The starting design is a nanobody that sits against a bacterial WYL domain-containing protein, with its CDR2 loop on the target's strands and nearby loops and its CDR3 mainly against helices.

Target sequence: MQAKLLVDKKIMAHLVNSKKYYGLIEEVETDQGMELTFETEWISDGFPRWLITFADYATVLEPESLRIRLNELLVKMTD

Starting nanobody: QVQLQESGGGLVQAGGSLRLSCAASGSTSSIKYVGWYRQAPGKEREQVAGINRRGLAYYADSVKGRFTISRDNDTVYLQMNSLKPEDTAVYYCAASFGYFGLSRGGRNYWGQGTQVTVSS

A model of the two together, with the target as the first chain:
Amino acid sequence: MQAKLLVDKKIMAHLVNSKKYYGLIEEVETDQGMELTFETEWISDGFPRWLITFADYATVLEPESLRIRLNELLVKMTD
Amino acid sequence: QVQLQESGGGLVQAGGSLRLSCAASGSTSSIKYVGWYRQAPGKEREQVAGINRRGLAYYADSVKGRFTISRDNDTVYLQMNSLKPEDTAVYYCAASFGYFGLSRGGRNYWGQGTQVTVSS
């Protein structure tokens, strides 16, 4: 299963080891930020919880189901 | 306590451009994400673009390269270029307190919608 994110360049130095751990398969620099593609198990365990820590320093490009899942987790965490 | 006001819709010939605006008022500091959605007759509403407070943007495949979402403080814009008849729909802006899009069970706010009609 693949997930694609657009990530602010400012946080990339903090992700050197963790991005490999979570299954980074492609990293592309664009004028809007870094596009990171992960091959990972579907959103169950640590991957979505790790993504939430980015807050607005990342946005999900694909898939839509990951976007929905992350916001569901955020609602549960703040209630 | 967030209100969204859409503007900029209308009738345009295929190949033309329109710029939609979504002005937010009220408790806007809690808005983390603004999206543009559209609904054509007989179809389900779909997200076409989204932007967070840092300016990171999402686009649906059907509009990539043609639409650009941007923000200036509490106003979010959708620049629509190279319009096609299949872009005909009511366009809605929506604001969320969630970082990654609209939030099930959380607070989301919707504008009234603005009609975009693209003639062939």
């Amino acid at each position: 299963m693949q997930a694609k994110l657009l990530v602010d360049k400012k946080i990339m130095a903090h992700l050197v080891n963790s991005k490999k751990y979570y299954g980074l398969i492609e990293e592309v620099e664009t004028d809007q930020g870094m596009e990171l593609t992960f091959e990972t198990e579907w959103i169950s365990d640590g991957f979505p919880r790790w993504l939430i820590t980015f807050a607005d320093y990342a946005t999900v490009l694909e898939p839509e189901s990951l976007r929905i899942r992350l916001n569901e987790l955020l609602v549960k965490m703040t209630d | 306590q967030v209100q969204l006001q859409e503007s900029g819709g209308g009738l345009v010939q295929a190949g033309g451009s329109l710029r939609l605006s979504c002005a937010a008022s009220g408790s806007t500091s809690s808005i983390k994400y603004v999206g543009w959605y559209r609904q054509a007759p007989g179809k389900e509403r779909e997200q076409v673009a989204g932007i967070n407070r840092r300016g990171l943007a999402y686009y649906a495949d059907s509009v990539k390269g043609r639409f650009t979402i941007s923000r200036d403080n509490d106003t979010v814009y959708l620049q629509m270029n190279s319009l096609k008849p299949e872009d005909t729909a009511v366009y809605y802006c929506a604001a969320s307190f969630g970082y990654f899009g609209l939030s099930r069970g959380g607070r989301n706010y919707w504008g009234q919608g603005t009609q975009v009609t693209v003639s062939s």

Numbering runs sequentially along each chain, not by an antibody scheme. All structures and effects here are model predictions, untested by experiment.

In CDR2, Asn52 hydrogen-bonds to the backbone of target Asp56, Arg54 forms a salt bridge with target Asp8, and Leu56 and Tyr58 lie on the strands. In CDR3, Tyr99 and Phe100 meet target Leu74, the backbone of residues 100 to 102 hydrogen-bonds to target Asn71, and Arg104 pairs with target Glu72. Each mutant is compared with the reference, the best design so far, which is initially this one.

With leucine 56 to tyrosine and glycine 101 to arginine, predicted binding deteriorates sharply. Leu56 rests on target Leu6, Tyr57, Ala58 and Thr59, and Gly101 offers its backbone to target Asn71. Either larger side chain could crowd its site, but the mutant has no reliable placement to inspect.

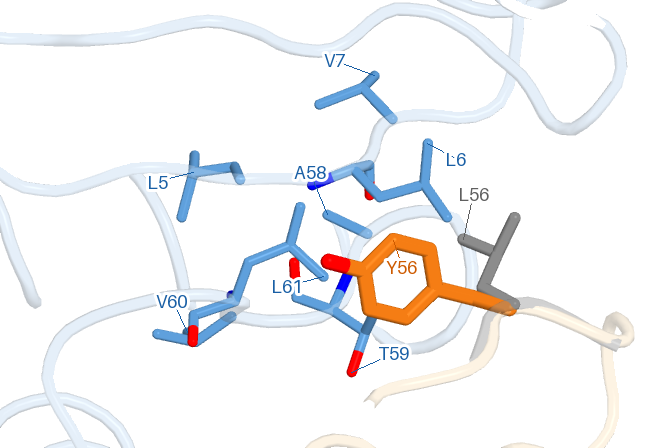
Leucine 56 to tyrosine, overlaid on the reference pose by target Leu6 and Thr59, with the old side chain gray, the new orange and target residues blue. Throughout, dashed lines are the polar contacts of just the one model drawn; only those that persist from model to model count as bonds in the text.

Arginine 54 to histidine with tyrosine 99 to tryptophan is classed as strongly affinity-reducing in the model, and its pose is uncertain. Histidine lacks the reach and dependable charge that suit target Asp8, while tryptophan may overfill Tyr99's place against target Ala55, Asp56 and Leu74.

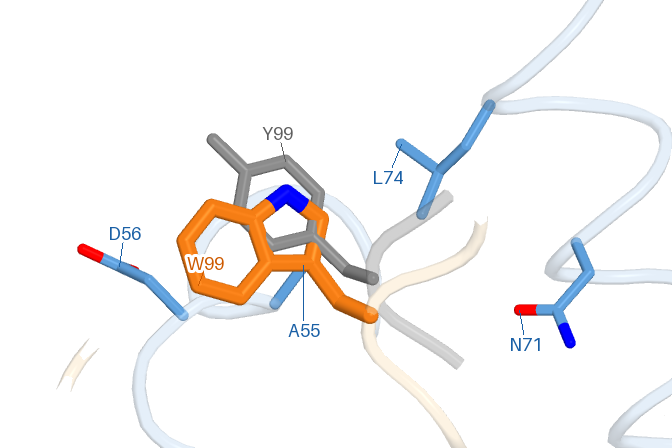
Tyrosine 99 to tryptophan, near target Ala55, Asp56 and Leu74.

The mutant combining tyrosine 58 to phenylalanine and arginine 104 to glycine is predicted to bind far more weakly. It drops the hydroxyl from a ring lying on target Leu61 and Arg67, and the charge facing target Glu72. Without a dependable pose, the two losses cannot be weighed.

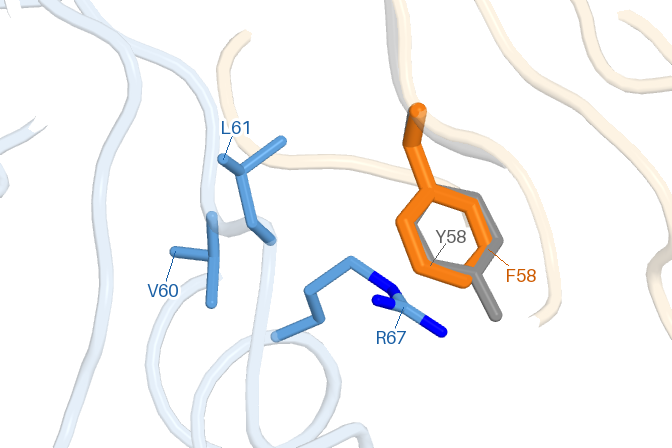
Tyrosine 58 to phenylalanine, overlaid on the reference pose by target Leu61 and Arg67.

Arginine 54 to glutamine plus leucine 56 to glutamine likely makes a much looser binder, with no settled position. Glutamine cannot form the salt bridge to target Asp8, and at 56 it puts a polar group where leucine covers target Leu6.

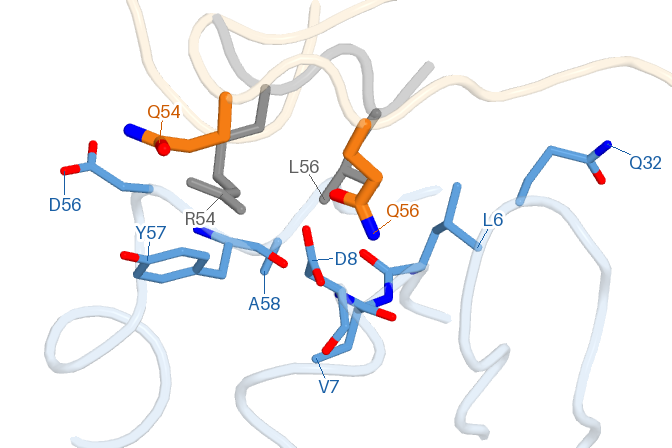
Arginine 54 and leucine 56 to glutamine, with target Leu6, Asp8 and Tyr57.

For arginine 54 to lysine with tyrosine 99 to tryptophan, the predicted call is greatly reduced binding. Lysine keeps the charge but lacks arginine's flat end, which may suit target Tyr57. No trustworthy pose emerges, and the tryptophan could equally be responsible.

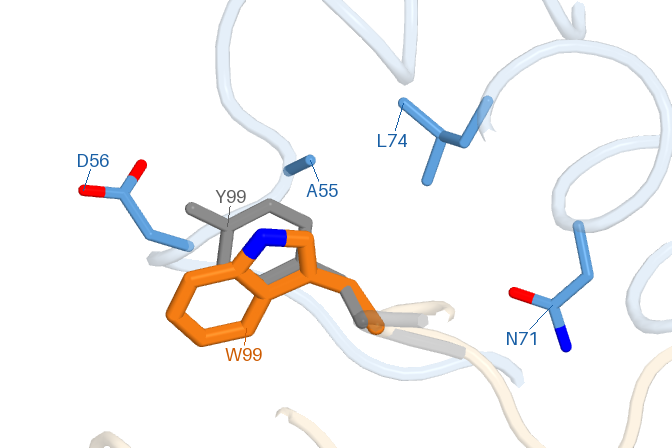
Tyrosine 99 to tryptophan, with target Ala55, Asn71 and Leu74.

As for phenylalanine 100 to isoleucine with arginine 104 to asparagine, modelled binding suffers badly and the placement is unclear. Isoleucine may fill less of the hydrophobic patch formed by target Ile52, Leu70 and Leu74, and neutral asparagine gives up the charge pairing with target Glu72.

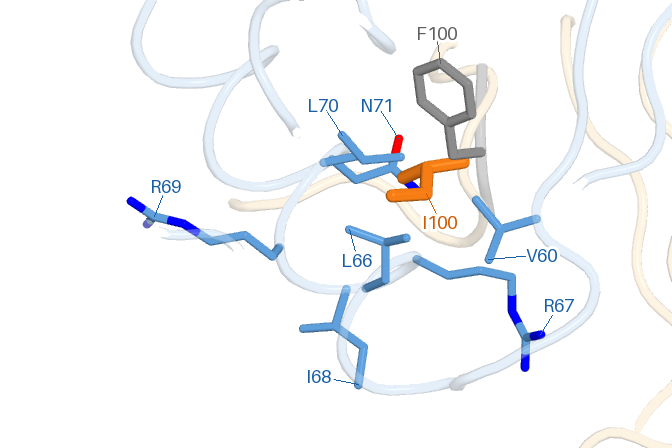
Phenylalanine 100 to isoleucine, overlaid on the reference pose by target Arg67, Leu70 and Asn71.

With asparagine 52 to aspartate and leucine 102 to tyrosine, computed binding falls steeply, leaving no credible pose. Aspartate has no side-chain donor for the backbone of target Asp56 and brings like charges together. Leu102 bonds to target Asn71 through its backbone, which a bulky ring might displace.

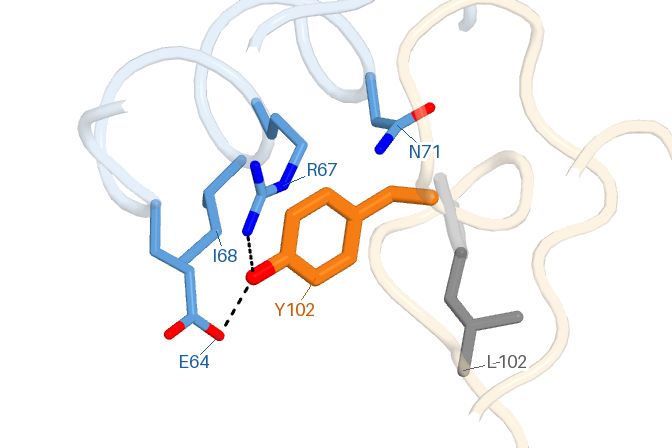
Leucine 102 to tyrosine, near target Arg67, Ile68 and Asn71.

Asparagine 52 to aspartate with glycine 101 to valine ranks as strongly affinity-reducing in the prediction, again without a firm pose. The repeat casts suspicion on aspartate, although branched valine could also strain the loop where glycine approaches target Asn71.

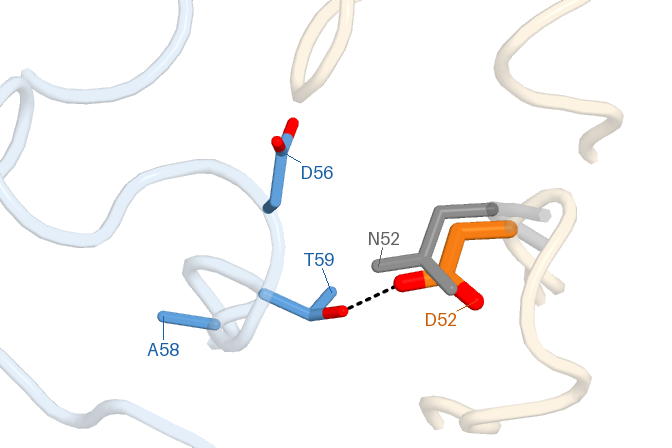
Asparagine 52 to aspartate, beside target Asp56, Ala58 and Thr59.

The mutant carrying tyrosine 33 to histidine and phenylalanine 100 to tyrosine is predicted to bind tighter. In CDR1, Tyr33 only grazes target Thr59, and histidine makes no lasting contact. Tyr100 keeps phenylalanine's contacts, extends its packing to target Leu51, Arg67 and Asn71, and hydrogen-bonds to the backbone of target Ala55. Tyr99 also gains a backbone bond to target Asn71.

A ring with a polar tip plausibly suits a hydrophobic patch edged by exposed backbone, though neither mutation is tested alone. Both carry into the new reference, where Arg54 hydrogen-bonds to target Tyr57 and no longer shows the Asp8 bridge.

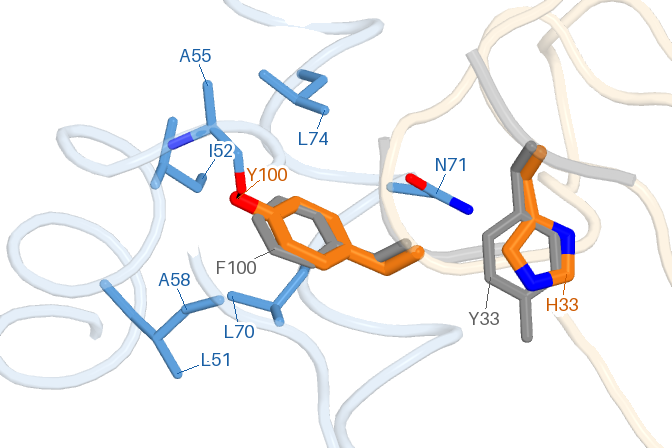
Phenylalanine 100 to tyrosine and tyrosine 33 to histidine, with target Ile52, Ala55 and Leu74.

Arginine 54 to leucine with leucine 56 to phenylalanine likely loosens binding greatly, and the model cannot place the mutant with confidence. Leucine removes a positive charge near target Lys10 but cannot hydrogen-bond to target Tyr57. Phenylalanine may fit the strands poorly.

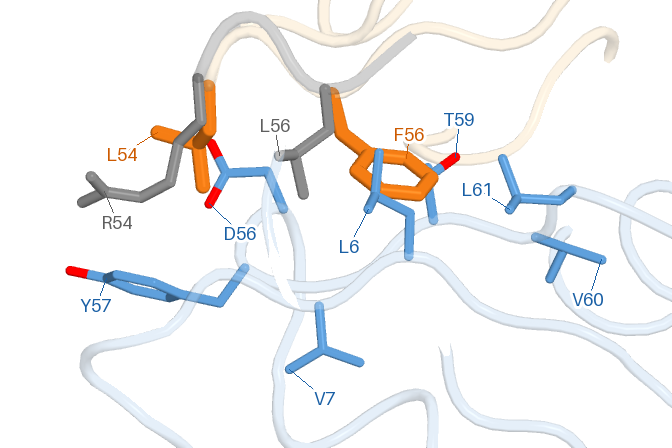
Arginine 54 to leucine and leucine 56 to phenylalanine, overlaid on the reference pose by target Leu6 and Tyr57.

For arginine 54 to glutamine with tyrosine 99 to lysine, the prediction is far weaker binding and no clear pose. Glutamine shortens the side chain lying on target Tyr57. Lysine might attract target Asp56, but it sacrifices the ring against target Ala55 and Leu74.

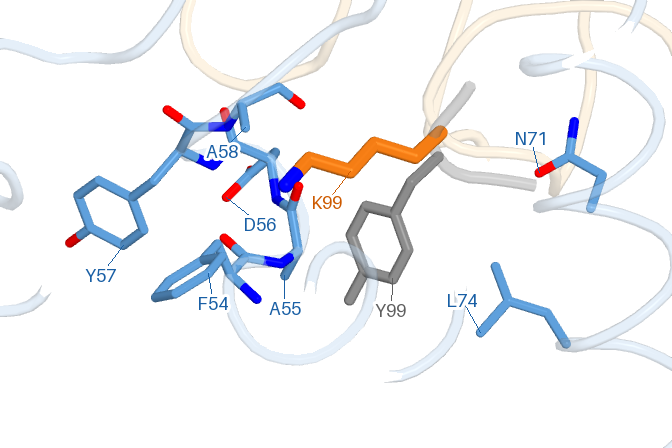
Tyrosine 99 to lysine, overlaid on the reference pose by target Ala55, Asp56 and Leu74.

In the case of arginine 54 to asparagine with glycine 105 to isoleucine, predicted binding suffers. Asn54 still touches target Asp56 and Tyr57 and avoids the like charge of target Lys10, but loses the hydrogen bond to Tyr57. Ile105 packs against target Val75, which glycine only brushes. Binder Arg53 gains a salt bridge to target Asp56, while binder Ser103 leaves target Asn71. The gains apparently fail to cover the losses.

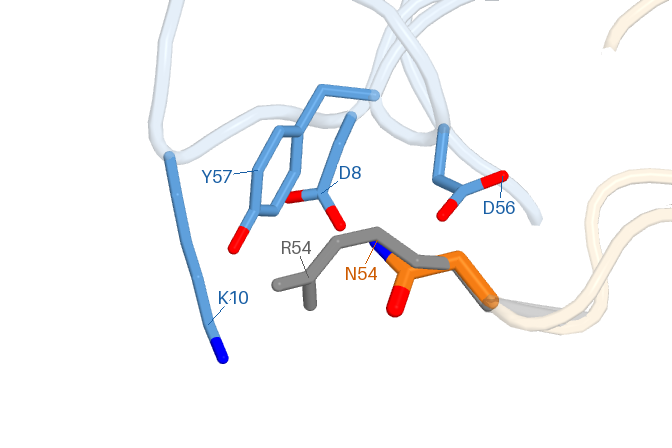
Arginine 54 to asparagine, with target Asp8, Lys10, Asp56 and Tyr57.

With arginine 54 to serine and tyrosine 99 to arginine, modelled binding deteriorates severely and the pose is unresolved. Serine is probably too short to cover target Tyr57, and a charged, flexible arginine may be a poor substitute for a ring beside target Leu74.

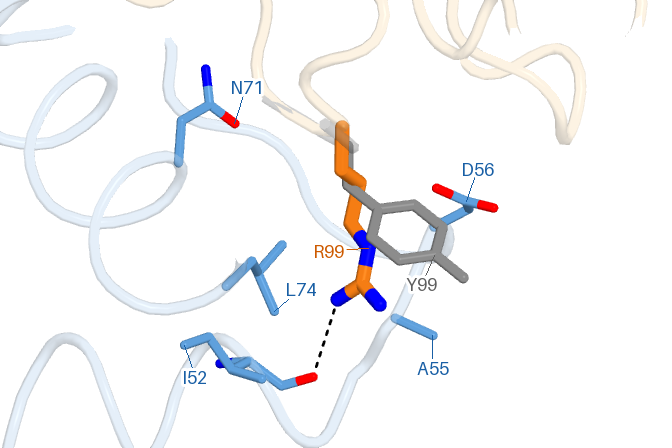
Tyrosine 99 to arginine, near target Ala55, Asp56 and Leu74.

Glycine 98 to leucine with glycine 105 to alanine is classed as strongly affinity-enhancing in the model. Gly98 hardly reaches target Asn71, whereas leucine packs against both Asn71 and Val75 on the helix. Ala105 has no steady contact, and binder Tyr99's backbone bond and Ser103's packing with target Asn71 both disappear.

The new hydrophobic contact is the likeliest explanation, although replacing the glycines may also stiffen CDR3, and the mutations are not separated. Both join the reference.

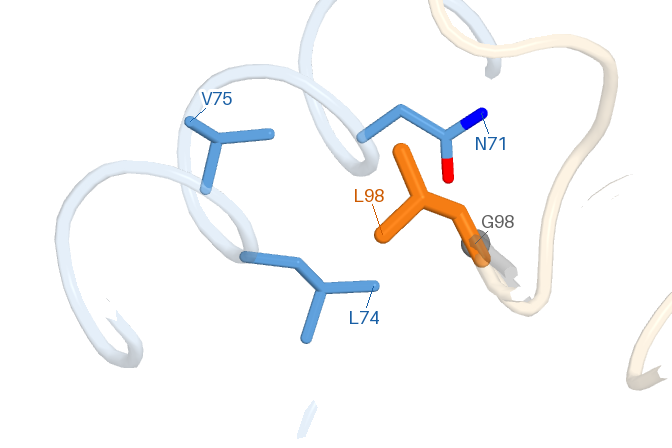
Glycine 98 to leucine, with target Asn71, Leu74 and Val75.

The mutant with asparagine 52 to arginine and alanine 57 to valine is expected to bind far more weakly and has no convincing pose. Arginine may be too long to reproduce the bond to target Asp56's backbone. Binder Ala57 skims target Leu6, Thr59 and Leu61, perhaps with little room to grow.

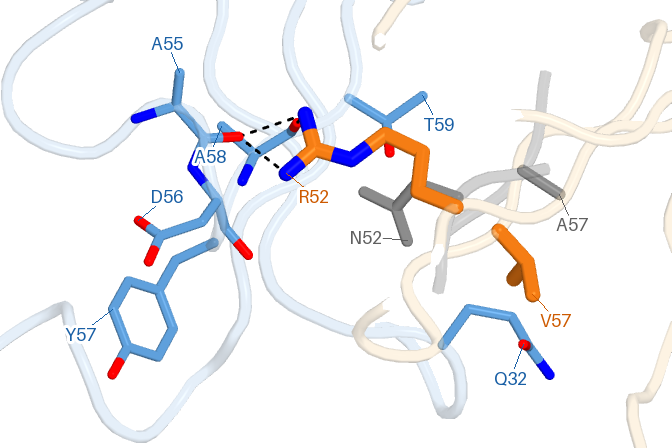
Asparagine 52 to arginine and alanine 57 to valine, with target Asp56 and Thr59.

Leucine 56 to isoleucine plus tyrosine 58 to phenylalanine likely gives a much looser binder. Ile56 retains target Leu6, Tyr57 and Thr59 but misses Ala58. Phe58 keeps tyrosine's packing, while binder framework Gln47 loses a hydrogen bond to target Arg67. These modest changes do not fully explain so large a drop.

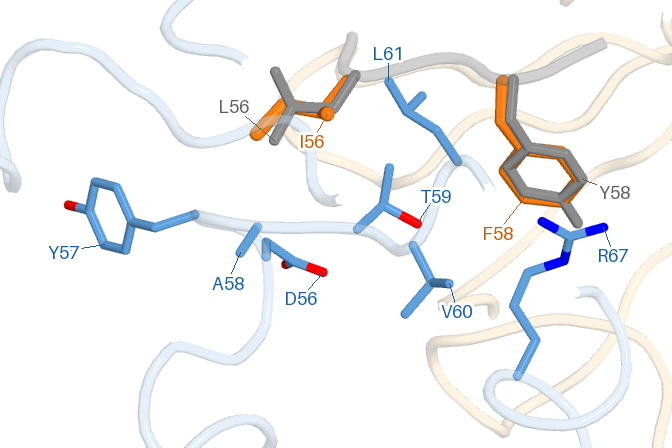
Leucine 56 to isoleucine and tyrosine 58 to phenylalanine, with target Ala58, Leu61 and Arg67.

For alanine 57 to tyrosine with tyrosine 99 to lysine, the computed call is greatly reduced binding, with no reliable placement. The first adds bulk next to the target's strands, and the second again removes the ring from target Leu74. Either could be the cause.

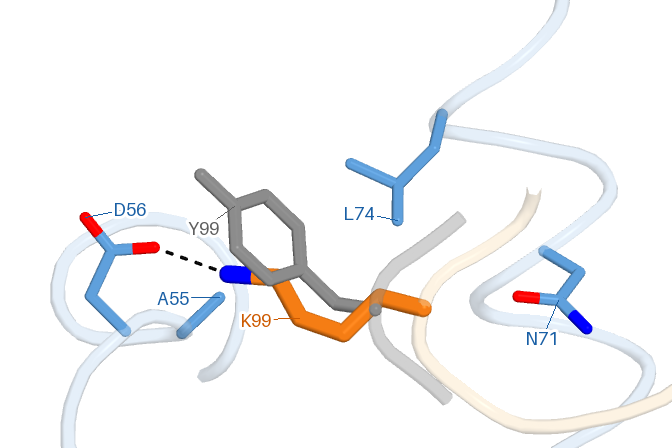
Tyrosine 99 to lysine, with target Ala55, Asp56 and Leu74.

Turning to asparagine 52 to threonine with leucine 56 to phenylalanine, predicted binding suffers heavily. Thr52 touches target Thr59 but abandons the bond to target Asp56. Phe56 keeps leucine's contacts and adds target Asp8, and binder Ala57 gains a backbone bond to target Gln32. However, Arg54 loses its bond to target Tyr57, and Tyr99 leaves target Ala55 and Leu74, suggesting that a change in CDR2 can unseat CDR3.

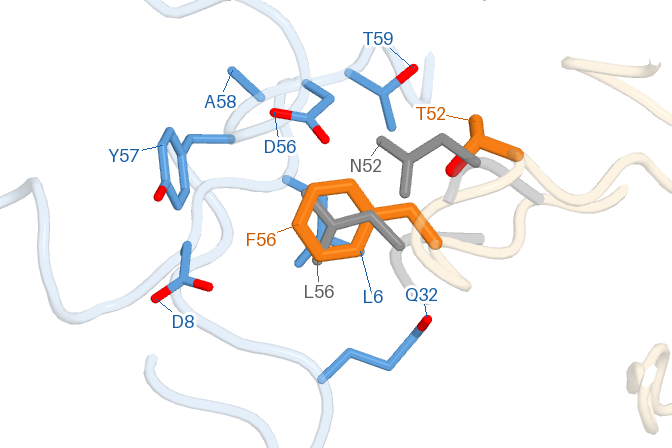
Asparagine 52 to threonine and leucine 56 to phenylalanine, with target Asp8, Asp56 and Thr59.

The best design overall carries tyrosine 33 to histidine, glycine 98 to leucine, phenylalanine 100 to tyrosine and glycine 105 to alanine. It has a confidently modelled interface and is predicted to bind far better than the start.

Final nanobody: QVQLQESGGGLVQAGGSLRLSCAASGSTSSIKHVGWYRQAPGKEREQVAGINRRGLAYYADSVKGRFTISRDNDTVYLQMNSLKPEDTAVYYCAASFLYYGLSRAGRNYWGQGTQVTVSS

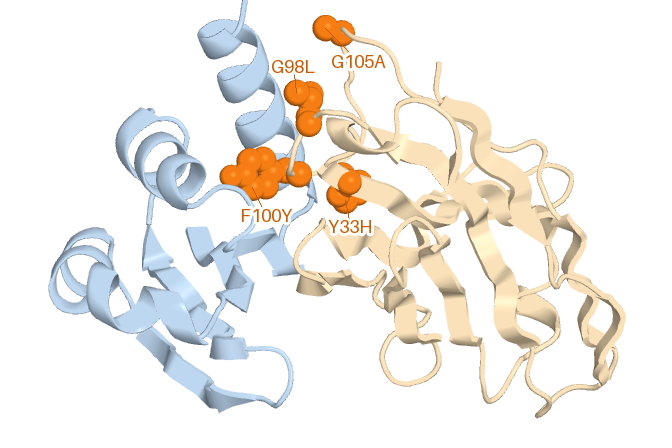
The final complex, with the target pale blue, the binder pale orange and the side chains that differ from the start as orange spheres.

Against this target, the predictions favor a CDR3 with leucine at 98 on target Val75, tyrosine at 99 against target Ala55 and Leu74, and tyrosine at 100 on target Ile52, Leu70 and Leu74. Tyr100's bond to target Ala55 is absent from the final model, so its packing looks like the steadier feature. The backbone of residues 100 to 102 should stay within bonding distance of target Asn71. Arg104 stays too, though it ends up on target Ile68 rather than paired with Glu72.

In CDR2, the predictions favor asparagine at 52 for target Asp56's backbone, and arginine at 54, which finally engages both Asp8 and Tyr57 of the target despite nearby Lys10. Leucine at 56 and tyrosine at 58 cover the strands, while framework Gln47 and Lys64 add polar links to target Arg67 and Glu62.

The predictions disfavor replacing those CDR2 residues, even conservatively, exchanging Tyr99 for a larger or charged side chain, and adding bulk at binder positions 57, 101 or 102. Because every mutant pairs two mutations, these cautions apply most firmly to the combinations tried.